# Antibody Fv design against a Thorarchaeota TIGR04076 family protein

A loop glutamate, wedged in sequence between a tyrosine and a valine, marks this site on a TIGR04076 family protein from Candidatus Thorarchaeota. Around it lie more glutamates, a lysine and several hydrophobic side chains.

Target sequence: MKGRVKITVIKTFSPEEVFGHEILRDGKPIQACSYEVGEEFIMDHHLNRPKEFCGQAWHDLYNTLMIYYYGGDYDYPEPGVTYQPCSDGIRPVIFKIEKMRE

Starting antibody Fv: VH: EVQLQQSGPELVKPGASVKISCKTSGYEVEDHLTYWVKQSLGKSLEWIGGNLPNLGYKTYKQFFKGKATLTVDKSSSTAYMELRSLTSEDSAVYYCARPLVNSRRTLKFWGQGTSVTVSS VL: DIVMTQSQKFMSTSVGDRVSVTCKSSQNVDILLAWYQQKPGQSPKALIYSADDRFSGVPDHFTGSGSGTDFTLTISNVQSADLAEYFCQQGKSSSITFGGGTKLEIK

In silico complex, binder last:
């Protein structure tokens, strides 16, 4: 059964949190990604990326978004809910992905 | 319908504290980020910080660390901001607000504002 | 912090005119730009998000444009009800910031 899918930012990590030390670029520490924890984004029935959602993260989540939209479910860790990181290995972001009740 | 109702005006003396309430309806206060914003007379809006209880998440603008404390009481659906060690520079209208879905940090839902006047 | 500059603090206009309120950011904010309207004694009202998207219920004579560092709110066919102060706000940085505001007055 087709249904909208919600993405929620649940955690960001700085390089210090990932590596135990700063990672520098041009002499300055790389900072955690600027997403706010608790930000919500919805893939609606048009299947479009929300304008303000990062294109790389959208690509990283896309297979799960499609599975969930068309009624699929990993059933892990629970029915209708899963978690996935972005592909940034230096300052990752963790997303909650869930089917919306309609 | 999403609504945020704030406590009434406060007239306080320097050095005191004030606690502003923001009673919410139409959503679960612990599941959503509540932002707080300051507006001084003749000045623009300043973001103070945010609180999302169910993720254990609080954030403060650096200037307001130590000045503002954000809490939530989910049994009463009320968010709070406490301002301590008040000075005349803290005289302002303070708003609670909730961000929009599909937008990063855009504030769709606003309380009516709470006026705080600090007089010597 | 990203500084948001609205170079005109006051603008005078007449009903029926076309007015452009400008906003400039000190750094690239992509399209992460919102516009707010604030009438005296009221809380801000969100008009535009994502630089050019109107909120439901906002009259279509409000138009947002721009990206990167230069943004414009255009009010075509100004109405008396449009008498207000207008603020831009960036959402790119975790420390959000607002423009200084532009007060629109009717001659």
């Amino acid at each position: 059964m087709k249904g909208r899918v919600k993405i929620t930012v649940i955690k960001t990590f700085s390089p210090e949190e990932v590596f135990g030390h700063e990672i520098l670029r041009d002499g300055k520490p790389i900072q955690a990604c600027s997403y706010e924890v608790g930000e919500e984004f919805i893939m609606d029935h048009h299947l479009n990326r929300p304008k303000e959602f990062c294109g790389q993260a959208w690509h990283d989540l896309y297979n799960t978004l499609m599975i969930y939209y068309y009624g699929g479910d990993y059933d892990y860790p629970e029915p209708g809910v899963t978690y996935q990181p972005c592909s940034d290995g230096i300052r990752p972001v963790i997303f909650k992905i869930e089917k919306m009740r309609e | 319908e999403v609504q945020l109702q704030q406590s009434g005006p406060e007239l306080v003396k320097p050095g005191a504290s004030v606690k502003i309430s923001c009673k919410t309806s139409g959503y679960e206060v612990e599941d959503h980020l509540t932002y707080w914003v300051k507006q001084s007379l003749g000045k623009s809006l300043e973001w103070i910080g945010g609180n999302l209880p169910n993720l254990g998440y609080k954030t403060y603008k650096q200037f307001f660390k130590g000045k503002a404390t954000l809490t939530v009481d989910k049994s009463s659906s009320t968010a709070y901001m406490e301002l301590r060690s008040l000075t005349s520079e803290d005289s302002a209208v303070y708003y609670c607000a909730r961000p929009l879905v599909n937008s990063r940090r855009t504030l769709k839902f606003w309380g009516q504002g709470t006026s705080v006047t600090v007089s010597s | 912090d990203i500084v948001m500059t609205q170079s005109q603090k006051f603008m005078s206009t007449s009903v029926g005119d076309r007015v452009s309120v400008t906003c400039k950011s000190s750094q690239n904010v992509d399209i992460l730009l919102a516009w707010y309207q604030q009438k005296p004694g009221q809380s801000p009202k969100a008009l535009i998000y994502s630089a050019d998207d109107r909120f439901s219920g906002v009259p279509d004579h409000f138009t947002g444009s721009g990206s990167g560092t230069d943004f414009t709110l255009t009010i075509s066919n100004v109405q008396s009800a449009d008498l207000a102060e207008y603020f831009c706000q960036q959402g790119k940085s975790s420390s959000i910031t607002f423009g200084g505001g532009t007060k629109l007055e009717i001659k």

All structures and binding effects described here are computational predictions rather than laboratory measurements. Antibody residues are labelled VH or VL and numbered sequentially along each chain, while unlabelled residues, such as that glutamate, E36, belong to the target. Each candidate is made from the best design so far and compared with it.

Candidate 1 is VH L52→S + VH S103→T + VH R104→F + VL L32→P. VH L52 rests against V37, while VH S103 and VL L32 meet E52. VH R104, in CDR-H3, lies along Y35, F41 and E52, hydrogen-bonds to S34 and forms a salt bridge with E39. This binder is predicted to fall far short of the starting design. No reliable bound arrangement emerges, and the loss cannot be assigned to any one mutation.

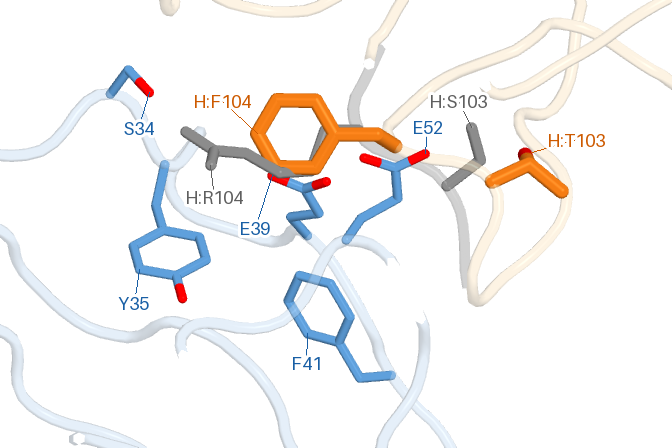
VH R104→F and VH S103→T near S34, Y35, E39, F41 and E52, with old side chains in gray, new ones in orange and target residues in blue. These views use one predicted model apiece and draw its polar contacts as dashes; only those that persist from model to model count as bonds in the text.

Candidate 2 is VH R105→K, in CDR-H3. The arginine hydrogen-bonds to the S34 backbone and forms a salt bridge with E36. Predicted binding is about equivalent, so the starting design stays. Lysine keeps the S34 bond, pairs with E39 instead of E36 and adds a hydrogen bond from its own backbone to E39. Either long, positive side chain apparently suits this acidic spot.

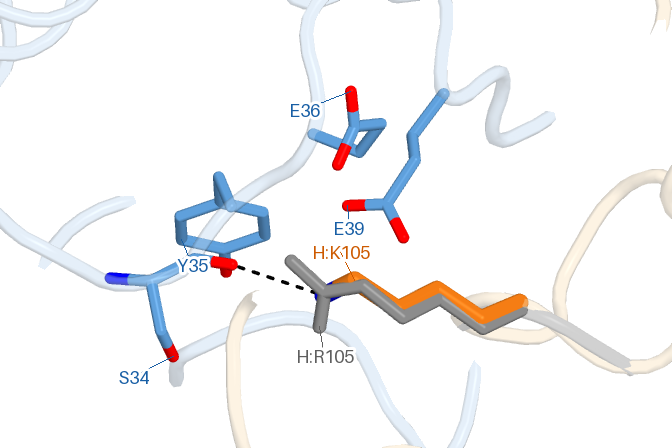
VH R105→K beside S34, Y35, E36 and E39.

Candidate 3 is VH R104→Y, replacing only the arginine that reaches S34, Y35, E39, F41 and E52. The mutation seems to hurt predicted binding badly, and the complex cannot be modelled with confidence. Together with the phenylalanine in candidate 1, this suggests that a broad, rigid ring fits poorly here.

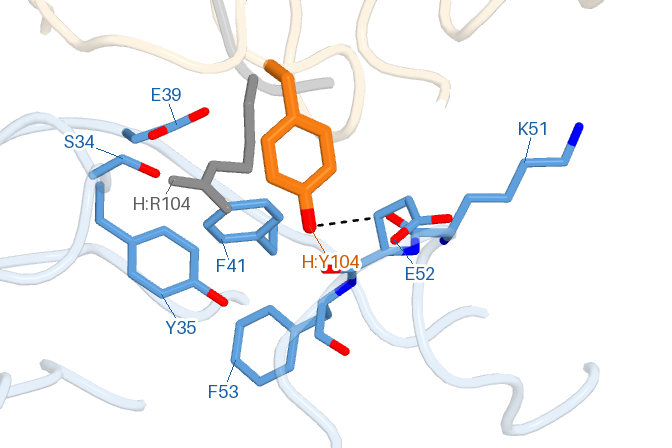
VH R104→Y among S34, Y35, E39, F41 and E52.

Candidate 4 is VH L52→K + VH R105→Y + VL L32→Q + VL S94→G. The leucines touch V37 and E52 respectively, the arginine binds S34 and E36, and the serine only grazes those last two. This combination is predicted to underperform the starting design by a wide margin. Again there is no dependable structure. Giving up both leucines and the charge beside E36 may be too much, but the effects cannot be separated.

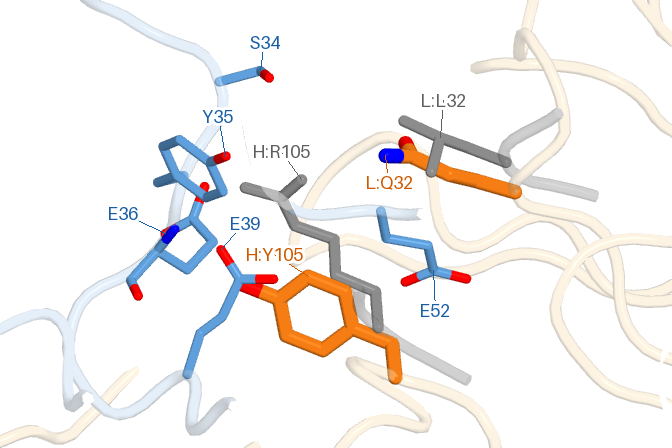
VH R105→Y and VL L32→Q with S34, Y35, E36, E39 and E52.

Candidate 5 is VH L100→M, at a CDR-H3 position with no lasting contact to the target. Computed binding comes out better, and this becomes the best design so far. Methionine makes no consistent contact either, so the interface does not explain the gain. The more flexible side chain might help the loop settle.

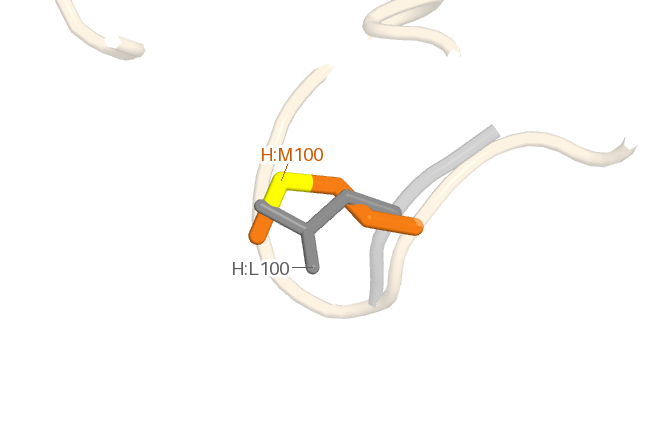
VH L100→M, with no target residue close enough to be drawn.

Candidate 6 is VH L55→D + VH Y57→H + VL L32→Y + VL D53→E. In CDR-H2, VH L55 covers I10 and V37, and VH Y57 lies against E36 and V37, hydrogen-bonding to E36. VL L32 touches E52, and VL D53 pairs with K51. These mutations seem to do great harm to predicted binding. Both new VL residues keep their partners, but the aspartate only brushes V37 and the histidine loses E36. The CDR-H2 pair is the likelier cause, especially as it puts a charge beside hydrophobic side chains.

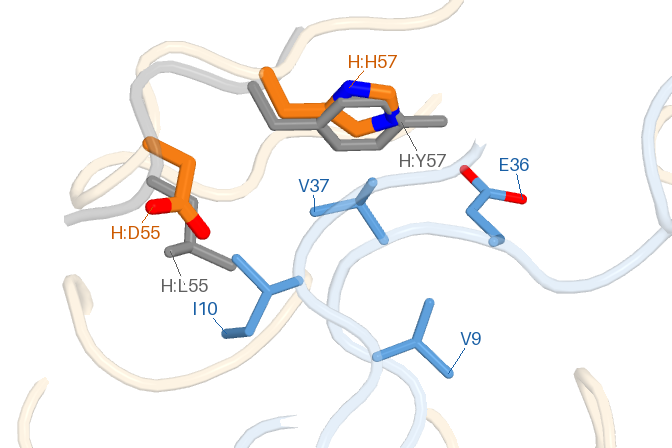
VH Y57→H and VH L55→D near V9, I10, E36 and V37.

Candidate 7 is VH V101→A + VH R105→I + VL I31→V + VL D53→Y. VH V101 sits against E40, F41 and I42, VH R105 bonds to S34, E36 and E39, and both VL residues meet K51. The model places this binder far below the best design so far. Alanine loses F41, isoleucine merely touches E36, valine shifts to E52, and tyrosine lies against K51 without a salt bridge. VH S103 also lets go of E52. The lost polar bonds probably add up.

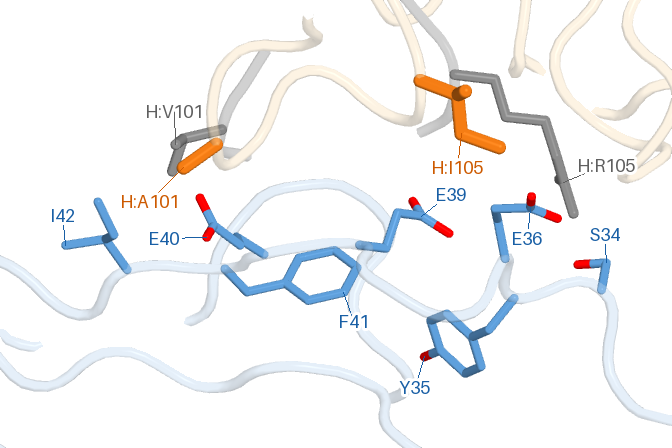
VH R105→I and VH V101→A along S34, E36, E39, E40, F41 and I42.

Candidate 8 is VH Y57→R, exchanging the ring that covers E36 and V37 and hydrogen-bonds to E36. Predicted binding is worse. Arginine forms a salt bridge with E36 and still touches V37, but neither it nor VH Y35 lies snugly against the glutamate. A charge pair apparently does not make up for that close fit.

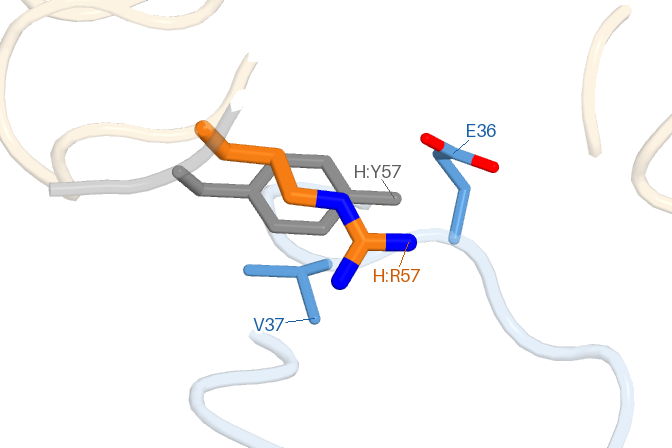
VH Y57→R beside E36 and V37.

Candidate 9 is VH Y57→I, at the same tyrosine over E36 and V37. This mutation appears to weaken predicted binding sharply. Isoleucine reaches only V37. VH H32 and VH Y35 gain hydrogen bonds to E40 and E36, but VH L33 loses E36 and VH L55 loses I10. The branched side chain may unsettle its neighbours as well as leaving E36 uncovered.

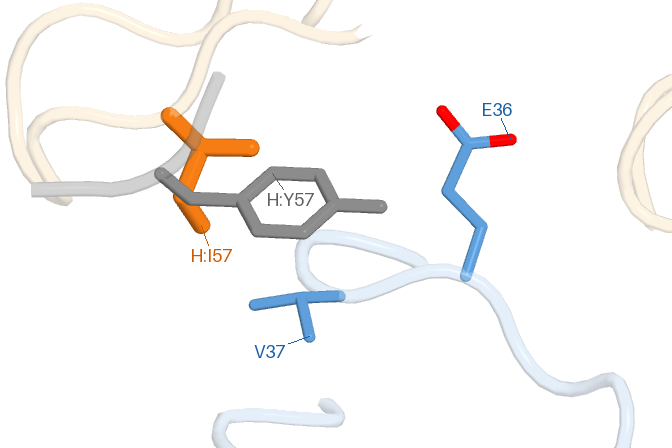
VH Y57→I beside E36 and V37.

Candidate 10 is VH Y57→F, removing just the hydroxyl that bonds to E36. This binder is expected to underperform the best design so far. The ring still covers E36 and V37, and VH Y35 picks up a hydrogen bond to E36, but packing around that glutamate loosens. The hydroxyl evidently contributes something the ring alone cannot.

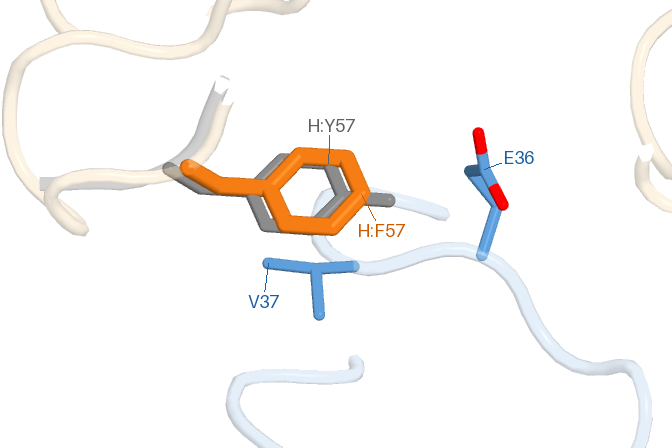
VH Y57→F beside E36 and V37.

Candidate 11 is VL S95→P, at a CDR-L3 serine that does not consistently touch the target. Computed binding improves, and the mutation is carried forward alongside VH M100. Proline also stays clear of the target. VH Y35 gains a hydrogen bond to E36, while VH R105 loses some contact with E36 and its backbone bond to E39. The effect is presumably indirect, perhaps through a stiffer loop.

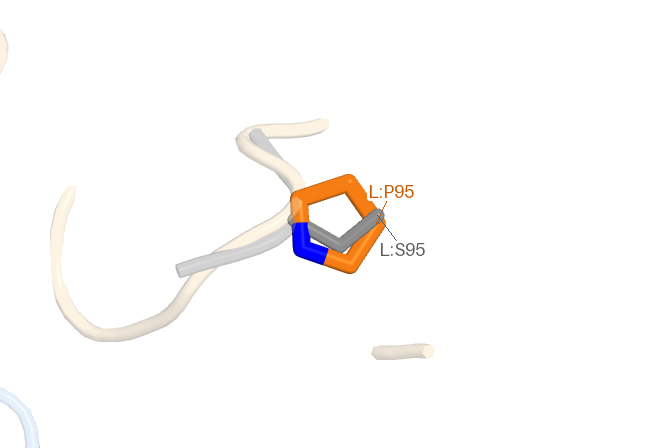
VL S95→P, with no target residue near enough to be drawn.

Candidate 12 is VH R105→F, replacing the arginine bonded to the S34 backbone and E36. The mutation seems to hurt binding in the prediction. Phenylalanine rests against E36 but can make neither bond, and VH L33 and VH Y35 lose contact with E36. Given that lysine is tolerated, this position likely prefers a positively charged hydrogen-bond donor.

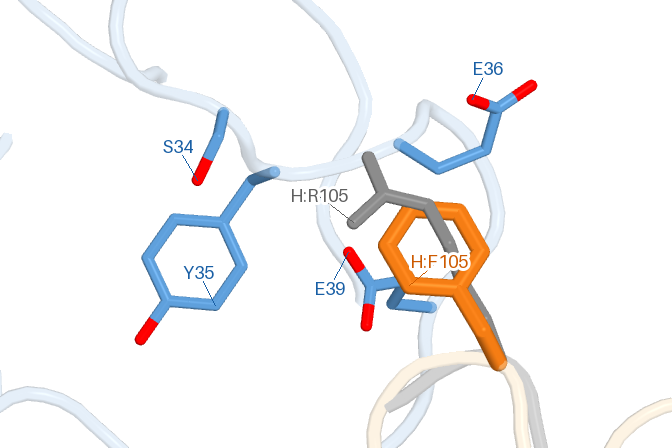
VH R105→F beside S34, Y35, E36 and E39.

Candidate 13 is VH E28→R + VH P99→L + VH R104→I + VH R105→K. VH E28 and VH P99 have no regular target contact, while the arginines span S34, Y35, E36, E39, F41 and E52. This binder is predicted to outperform the best design so far, and all four mutations are kept. VH L99 now reaches E36 and E39. VH I104 gives up the salt bridge but nestles among S34, Y35, E39, F41 and E52, keeping its backbone bond to E52. VH K105 holds S34, E36 and E39. VH R28 makes no stable contact, though its charge may suit the acidic surface. Added nonpolar packing is a plausible reason for the gain, but no single mutation can take the credit.

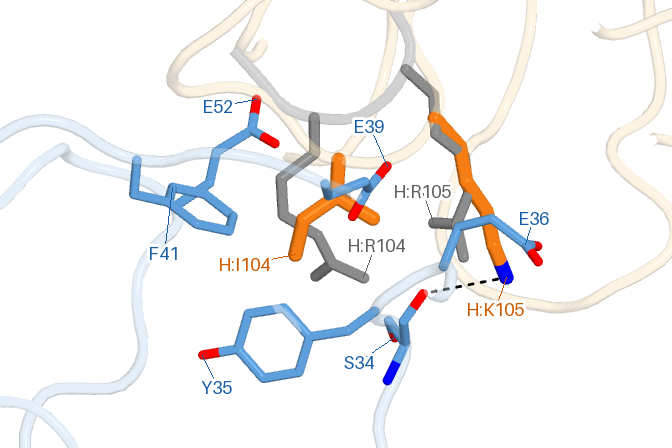
VH R104→I and VH R105→K among S34, Y35, E36, E39, F41 and E52.

Candidate 14 is VL D53→E, lengthening a CDR-L2 side chain that forms a salt bridge with K51. Modelled binding is about the same, and the aspartate stays. Glutamate preserves the bridge and also lies along the lysine, whose flexibility probably accommodates either acid.

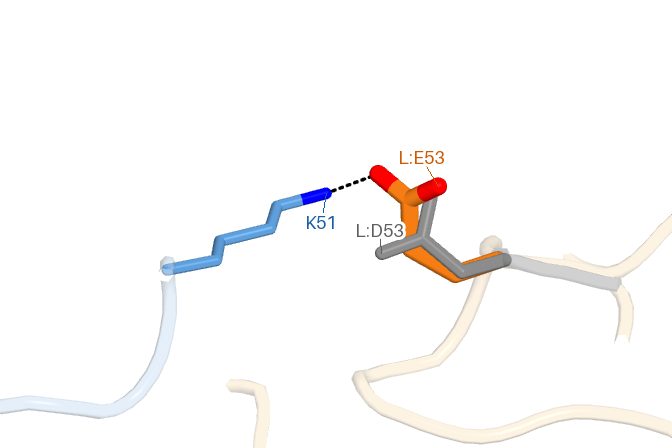
VL D53→E beside K51.

Candidate 15 is VH V101→I + VH N102→D + VH I104→R + VH K105→R. VH V101 touches E40 and I42, and VH N102 bonds to the backbone of both and touches P50. The other two cover the patch around S34 and E39. The set appears to reduce predicted binding greatly. The restored arginines make salt bridges with E39 and E36, and VH I101 keeps its partners. However, VH D102 loses P50, VH L99 loses E36 and E39, and both VH S103 and the VH R104 backbone lack their bonds to E52. An added acid among glutamates is one suspect, and crowding within the loop is another.

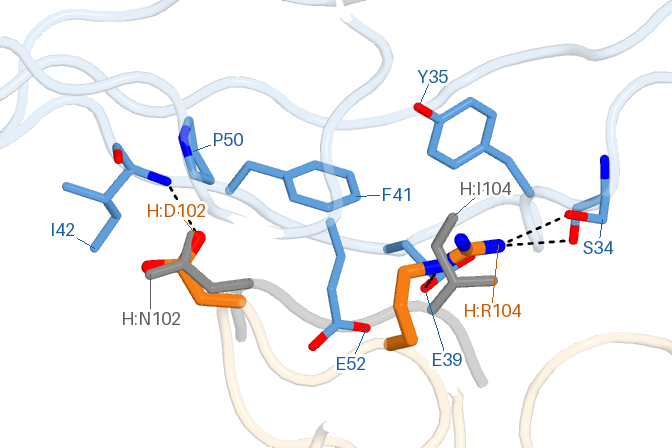
VH I104→R and VH N102→D near S34, Y35, E39, F41, I42, P50 and E52.

Candidate 16 is VH S103→F, replacing the small CDR-H3 residue that hydrogen-bonds to E52. This binder is predicted to trail the best design so far by a long way. Phenylalanine touches E52 without bonding to it, and VH I104 loses contact with E39. The ring probably both removes a needed donor and displaces its neighbour.

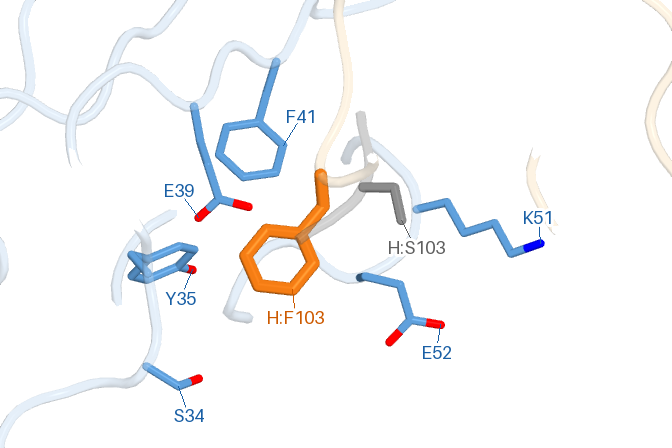
VH S103→F near Y35, E39, F41, K51 and E52.

Candidate 17 is VH Y57→A, trimming the tyrosine over E36 and V37 to a methyl group. Computed binding is worse. Alanine keeps V37, which VH L55 now also touches, but loses E36. As with the other replacements, the likely cost is no longer both covering and hydrogen-bonding the glutamate.

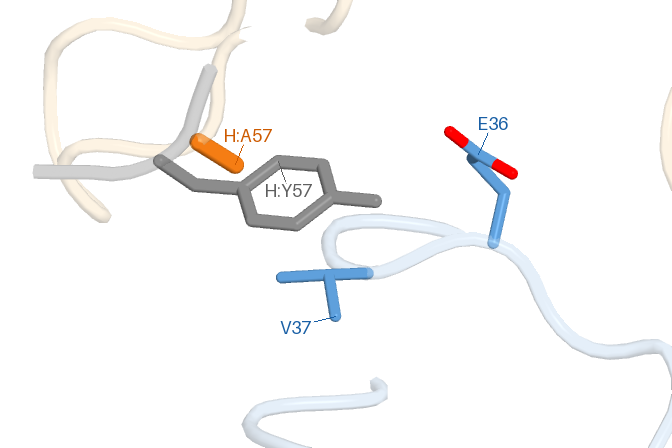
VH Y57→A beside E36 and V37.

The best design overall is candidate 13, carrying VH E28→R + VH P99→L + VH L100→M + VH R104→I + VH R105→K + VL S95→P. Its interface is modelled with confidence, and its predicted binding is far better than that of the starting design.

Final sequence: VH: EVQLQQSGPELVKPGASVKISCKTSGYRVEDHLTYWVKQSLGKSLEWIGGNLPNLGYKTYKQFFKGKATLTVDKSSSTAYMELRSLTSEDSAVYYCARLMVNSIKTLKFWGQGTSVTVSS VL: DIVMTQSQKFMSTSVGDRVSVTCKSSQNVDILLAWYQQKPGQSPKALIYSADDRFSGVPDHFTGSGSGTDFTLTISNVQSADLAEYFCQQGKSSPITFGGGTKLEIK

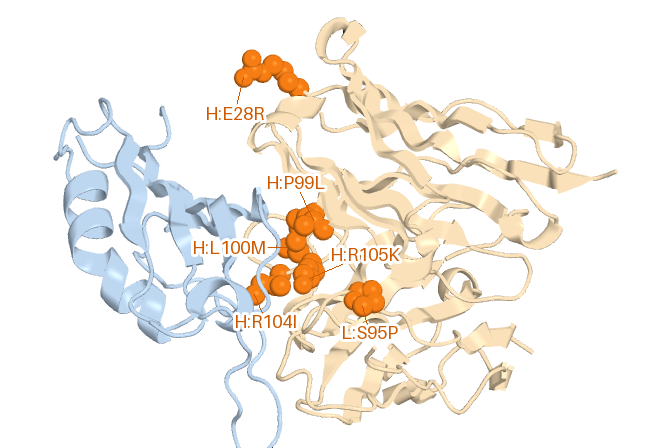
The final complex, with the target in pale blue, the binder in pale orange and side chains that differ from the start as orange spheres.

The predictions favor a binder that encloses E36, with VH L33, VH Y35 and VH L99 around it and a tyrosine at VH 57 supplying both ring and hydroxyl. Leucines at VH 52 and VH 55 cover V37 and I10, although neither is tested alone.

In CDR-H3, the favored design has VH V101 and VH N102 along E40 and I42, a serine at VH 103 bonding to E52, and lysine or arginine at VH 105. VH 104 takes a non-aromatic side chain against Y35 and F41, with isoleucine serving in the best combination. K51 is met by acids at VL 52 and VL 53, the latter either aspartate or glutamate. Away from direct contact, VH M100 and VL P95 each help predicted binding.

The predictions argue against aromatic rings at VH 103, VH 104 and VH 105, and against replacing VH Y57. They also caution, less firmly, against new acids at VH 55 or VH 102. Even on this glutamate-rich surface, they favor close fit and well-placed hydrogen bonds over simply adding salt bridges.